Side-chain replacements in a nanobody directed at a flavin reductase

The target was a flavin reductase from an Acidimicrobiia bacterium, in a sequence that may represent a single domain. Its binding site joined a short helical stretch to neighbouring strands and loops, and presented aromatic side chains among several acidic ones.

Target sequence: MTVVTSAHGGEASGMTVSAFSSVSMDPPLVLVCLTRGKPTTDLIEGSRRFVVNILAADQQTVSDQFAYLDAEERLFSVAYEQDDTGLPVLDGAVAHLVCRVQRTEEAGDHLIFIGEVESGDVSDGDPLLYYRGAYLG

Starting nanobody sequence: QVQLQESGGGLVQAGGSLRLSCAASGYTVSTYDSGWYRQAPGKEREFVAAILGEGFRNYADSVKGRFTISRDNAKNTVYLQMNSLKPEDTAVYYCAAKYIRRNNEIYWGQGTQVTVSS

Here is the predicted structure of the unmutated complex.
Amino acid sequence: MTVVTSAHGGEASGMTVSAFSSVSMDPPLVLVCLTRGKPTTDLIEGSRRFVVNILAADQQTVSDQFAYLDAEERLFSVAYEQDDTGLPVLDGAVAHLVCRVQRTEEAGDHLIFIGEVESGDVSDGDPLLYYRGAYLG
Amino acid sequence: QVQLQESGGGLVQAGGSLRLSCAASGYTVSTYDSGWYRQAPGKEREFVAAILGEGFRNYADSVKGRFTISRDNAKNTVYLQMNSLKPEDTAVYYCAAKYIRRNNEIYWGQGTQVTVSS
Repeated sequence: MTVVTSAHGGEASGMTVSAFSSVSMDPPLVLVCLTRGKPTTDLIEGSRRFVVNILAADQQTVSDQFAYLDAEERLFSVAYEQDDTGLPVLDGAVAHLVCRVQRTEEAGDHLIFIGEVESGDVSDGDPLLYYRGAYLG
Repeated sequence: QVQLQESGGGLVQAGGSLRLSCAASGYTVSTYDSGWYRQAPGKEREFVAAILGEGFRNYADSVKGRFTISRDNAKNTVYLQMNSLKPEDTAVYYCAAKYIRRNNEIYWGQGTQVTVSS
């Protein structure tokens, strides 16, 4: 499970996203799929930047918060830091990827953001798994 | 120890303005997220606005464009400027603070009443 975070226009938020994939090694590309018209989706469209936060196995509460709280409250509810470019990075994640949007594709009620990975970090720990509507771990 | 003291509540006519203040002690406001919540009688406490430690400002949809959160680091104080007030803004307003690296330590003020009459 991931939380995708972004900031634009003096606002910041994030959204729980299971639709994350690697795309390419050279250049290093990933994709994420977000519902159109959501506050976090709009932040990414505006800034053309996002962070993929790969959640740790003990971060089920964070995953739920970024799915169910109103977008404007979410960052107030969690521990986070700021990356070198000012984007929110969630504390305790097993990895994060700082991305710049290379291309955006419309796909029904979602947008697909293809992002070039500019930096990232990995820490020890097991990732949060989500399968058939349930967290595993 | 973190302590928060709200002030500036009162009675105001619809369409009017009010500025709430939250004086902080026991921490530096620039190292914490600060927020305002409100609670009307018979309702759950709801989020109003936050100013995040890096300076991002988030607002509930119901107040966006009317309310502005700000902080004065020199005075260690957070403000909520409330313009174009409506009767549905009537509530007790609470200041809240959270250290950005901890999600289980939200500190609350005692609250200040805002009453908007029609």

All structures and binding outcomes were predictions, unsupported by any experimental measurement. In the starting complex, target F76 and Y80 lay against the nanobody's binding loops (CDRs), while target E72 and E73 faced its framework. Each mutant was built on, and compared with, the best design so far, termed the template. All replacements were in the nanobody, and numbering runs sequentially along each chain rather than following an antibody scheme.

The first mutant, E54D/N58K, had a far lower predicted affinity than the starting design. In the template's CDR2, E54 rested against target Q82, while N58 hydrogen-bonded to the backbone of target A12 and E72. The mutant could not be placed reliably, so its contacts were unknown. Lysine may have been a poor substitute for the compact amide despite the acidic surroundings, but the shortening at position 54 could also have contributed.

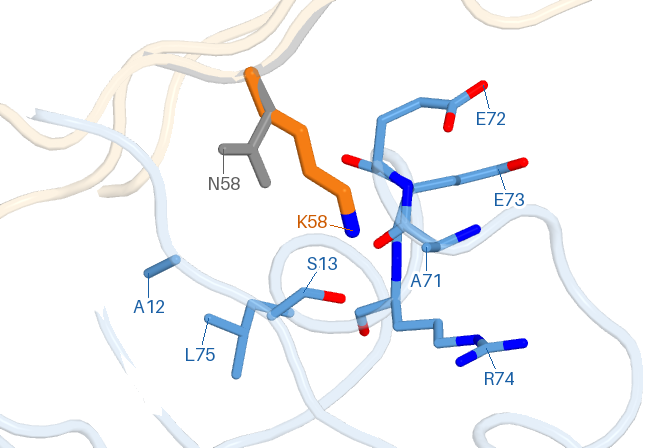
N58K laid onto the template's pose near target A12 and E72, with the old side chain gray, the new one orange and target residues blue. Each close-up shows one of several predicted models, with close polar atoms joined by dashes; the text follows the consensus of the predictions, so the two can differ.

S34V/L52V was predicted to destabilize the complex. L52 in CDR2 had packed against target L75 and F76, whereas valine only grazed these residues and Y80. Position 34 in CDR1 made marginal contact with target F76 in both designs. The shorter reach at position 52 was a plausible cause, although the replacements were not tested separately.

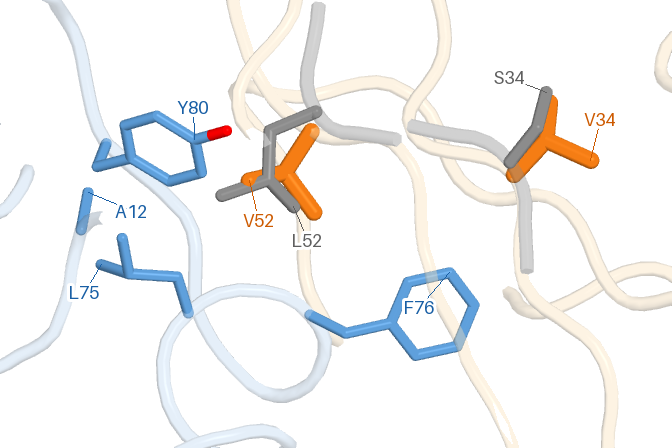
L52V and S34V beside target L75, F76 and Y80.

With S34G/L52Q, predicted affinity was higher, and this mutant became the template. Q52 preserved the packing against target L75 and F76 and added hydrogen bonds to their backbone, while G34 remained at the fringe of F76. Nanobody N58 lost its bond to the target E72 backbone, and I100 its backbone pairing with target Y80. Glutamine's combination of reach and polarity may have outweighed these losses, though a contribution from glycine could not be excluded.

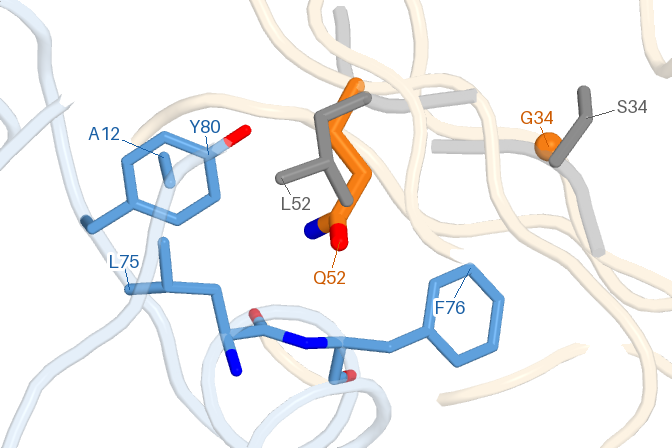
L52Q and S34G beside target L75, F76 and Y80.

The single CDR3 replacement R101M lowered predicted affinity. Arginine had formed a salt bridge with target E81, and methionine merely lay against that residue. This suggested that an uncharged chain, even a long one, could not make up for the charge pairing.

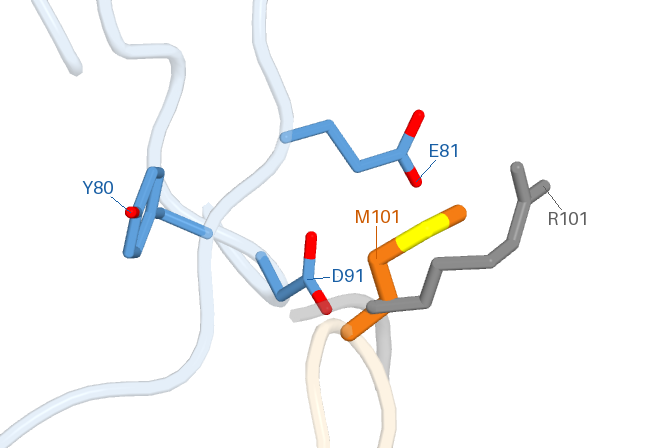
R101M with target Y80, E81 and D91.

D33N/Y59H was predicted to destabilize the complex severely. D33 in CDR1 had contacted target F76 and Y80 and hydrogen-bonded to the latter, but asparagine retained only the F76 contact. Position 59 in CDR2 stayed peripheral to target E72. Hydrogen bonds from nanobody G53 to target Y80, and from nanobody Q52 and K98 to the target L75 backbone, also disappeared. New interactions, including salt bridges from nanobody K64 to target E11 and E72, did not compensate. The carboxylate was probably the better partner for the tyrosine hydroxyl, although histidine's share remained unresolved.

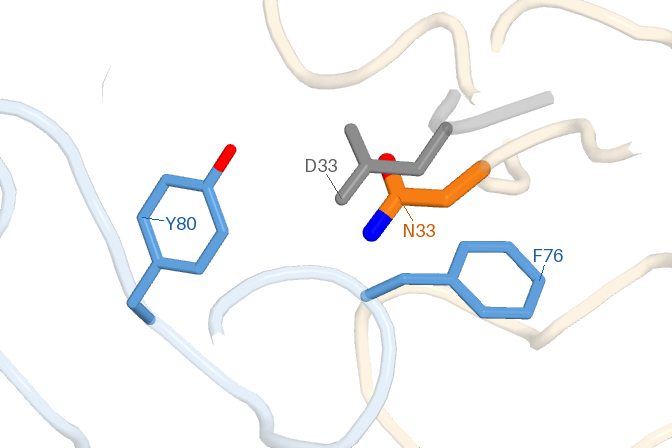
D33N with target F76 and Y80.

Predicted affinity fell with R101K/I106T, both in CDR3. Lysine kept the positive charge but scarcely reached target E81, and the salt bridge was lost. Threonine gave up the packing of I106 against target F76. Either loss could have mattered, and charge alone appeared insufficient to reproduce the contact made by arginine's broad guanidinium group.

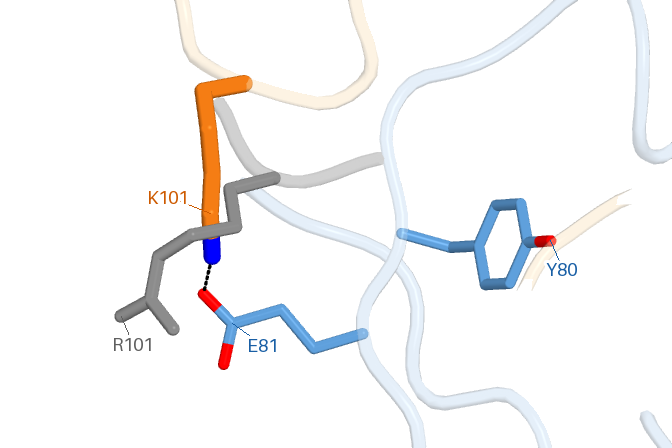
R101K with target Y80 and E81.

I100Q/R102N, also in CDR3, was predicted to stabilize the complex and was carried forward. Where isoleucine had only brushed target Y80, glutamine packed against it, restored the backbone pairing and hydrogen-bonded to its main chain through the side-chain amide. Position 102 made little contact before or after. Nanobody R101 gained a salt bridge to target D91, K64 another to target E11, and F56 reached target P88. Better anchoring along the target strand was a likely explanation, but the gain belonged to the pair.

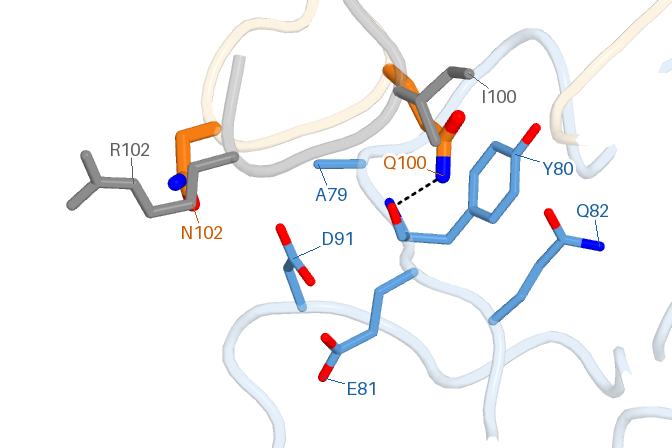
I100Q and R102N near target A79, Y80, E81 and D91.

For K98M/R101N, predicted affinity was much lower. K98 in CDR3 had lain against target F76 and donated a hydrogen bond to the V78 backbone. Methionine packed along target F76, S77 and V78 but could not supply that bond, and the short N101 lost the salt bridges to target E81 and D91. Nanobody D33 also disengaged from target Y80. Broader nonpolar contact seemed a poor exchange for these polar interactions.

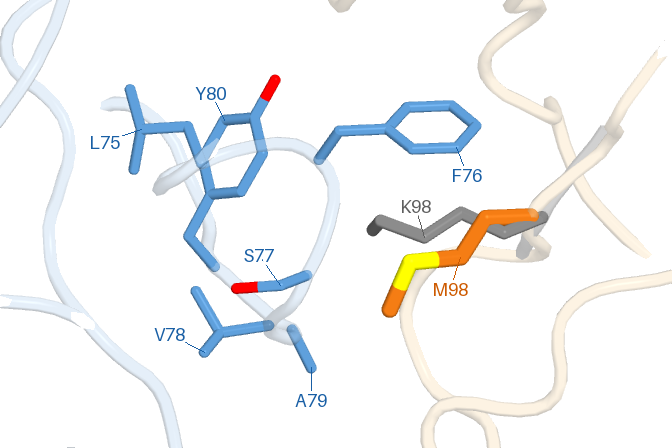
K98M alongside target F76, S77 and V78.

Y59F raised predicted affinity and gave the next template. Removing the hydroxyl left this CDR2 residue, as before, in only glancing contact with target E72. The contacts did not explain the improvement.

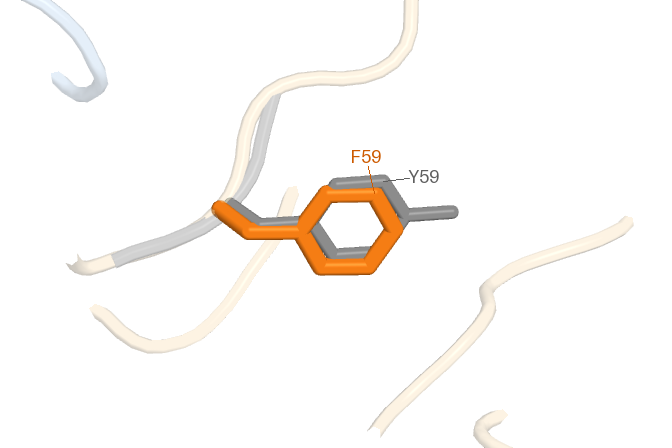
Y59F, with no target residue close enough to be drawn.

A large drop in predicted affinity followed Q52L/N58L. In the template, Q52 bonded to the backbone of target L75 and F76, and N58 to that of target A12. No dependable binding geometry emerged for the mutant. Leucine side chains cannot form hydrogen bonds, so removing both amides may have deprived CDR2 of the interactions that positioned it.

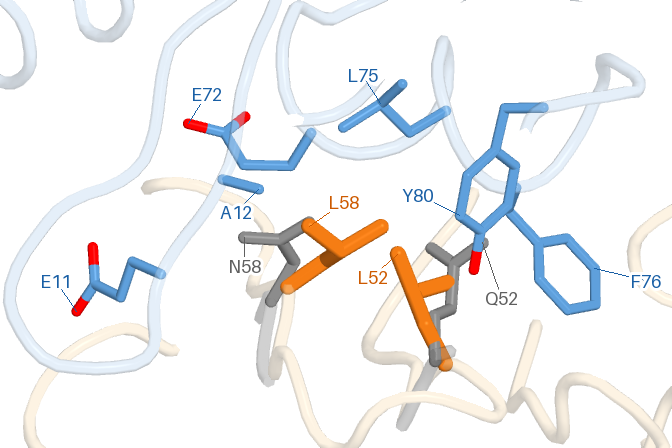
Q52L and N58L with target A12, E72, L75 and F76.

R101Y/N104L was predicted to make the complex less stable. Tyrosine made no persistent target contact where arginine had bridged target E81 and D91. Further along CDR3, L104 gained packing against target V78 that asparagine had lacked, but nanobody D33 lost its hydrogen bond to target Y80, and Q100 its backbone pairing there. The added hydrophobic contact apparently could not offset these losses.

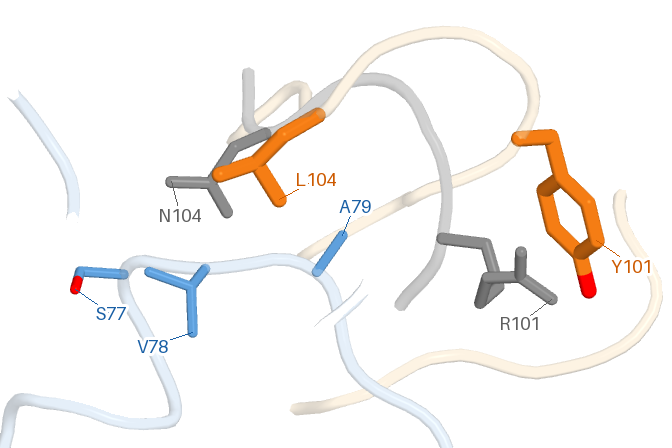
R101Y and N104L near target S77, V78 and A79, with the template laid onto the mutant's pose.

The mutant Q52I/N104G had a lower predicted affinity than the template. Isoleucine packed against target L75, F76 and Y80 but lacked glutamine's hydrogen bonds to the backbone. G104 only skimmed target V78 and A79, and nanobody F56 shifted from target Q82 and P88 toward G10 and E11. The result was consistent with a preference for an amide at position 52, although glycine might also have loosened CDR3.

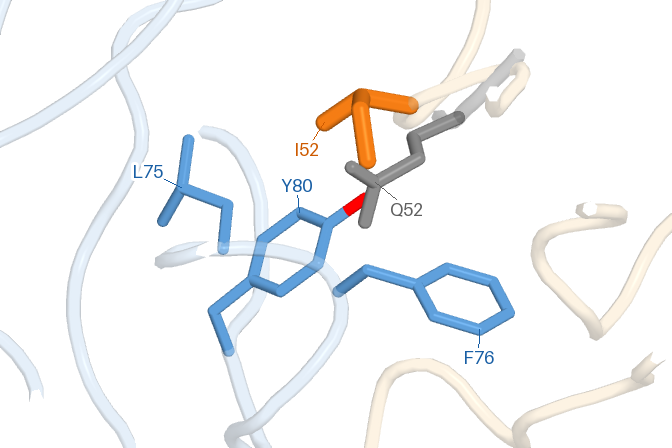
Q52I with target L75, F76 and Y80.

F56L/Q100I reduced predicted affinity. The F56 ring in CDR2 had spanned target A7, A12, Q82 and P88, of which leucine reached only A12 and Q82. Returning position 100 to isoleucine removed its hydrogen bonds to target Y80 and left only faint contact. Both replacements thinned the interface, and either could have been responsible.

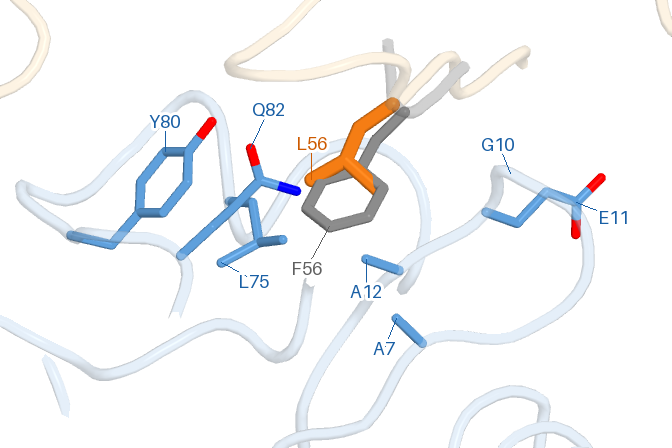
F56L near target A7, A12 and Q82.

N102K alone was predicted to destabilize the complex. Asparagine had hardly touched target A79, and lysine found no lasting partner. Its neighbours were affected, however: Q100 lost its side-chain bond to the target Y80 backbone, and R101 its salt bridge to target E81. Position 102 thus seemed to act indirectly, perhaps through the shape of the loop.

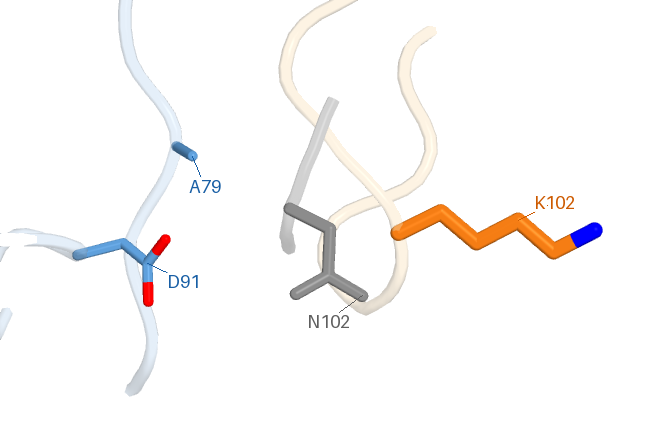
N102K near target A79 and D91.

With F56I/R57E in CDR2, predicted affinity was far lower. Isoleucine contacted target A12, Y80 and Q82 but no longer A7 or P88, and nanobody D33 lost its hold on target F76 and Y80. E57 kept the backbone pairing with target G10, yet brought negative charge toward an already acidic site. Loss of the ring and electrostatic repulsion may both have contributed.

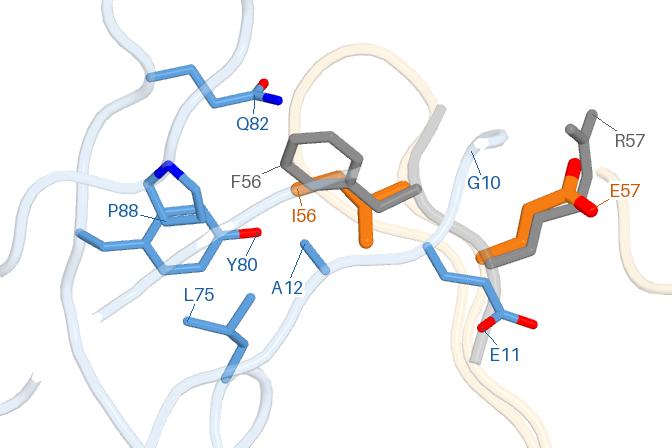
F56I and R57E near target G10, E11, A12, Q82 and P88.

The best design overall was therefore S34G/L52Q/Y59F/I100Q/R102N, which had a confidently modelled interface and a far higher predicted affinity than the starting nanobody.

Its sequence was: QVQLQESGGGLVQAGGSLRLSCAASGYTVSTYDGGWYRQAPGKEREFVAAIQGEGFRNFADSVKGRFTISRDNAKNTVYLQMNSLKPEDTAVYYCAAKYQRNNNEIYWGQGTQVTVSS

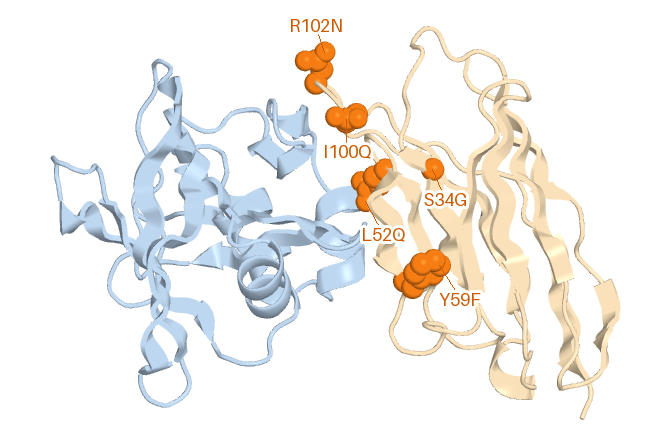
The whole final complex, with the target pale blue, the nanobody pale orange and side chains that differ from the start as orange spheres.

Taken together, the predictions favored a binder that surrounded target F76 and Y80 while hydrogen-bonding to the nearby backbone. On the nanobody, this meant glutamines at 52 and 100, asparagine at 58, lysine at 98 and aspartate at 33, supported by an aromatic ring at 56 and an arginine at 101 to pair with target E81 and D91. Framework Y37 and F47 covered the target helix but were never varied. At the margins, phenylalanine was preferred to tyrosine at 59, and asparagine to lysine at 102. Only positions 59, 101 and 102 were tested singly, so the other preferences were less certain. The predictions disfavored exchanging backbone-binding polar groups for hydrophobic ones, shortening side chains that packed against the target, and adding lysine merely because the surface was acidic.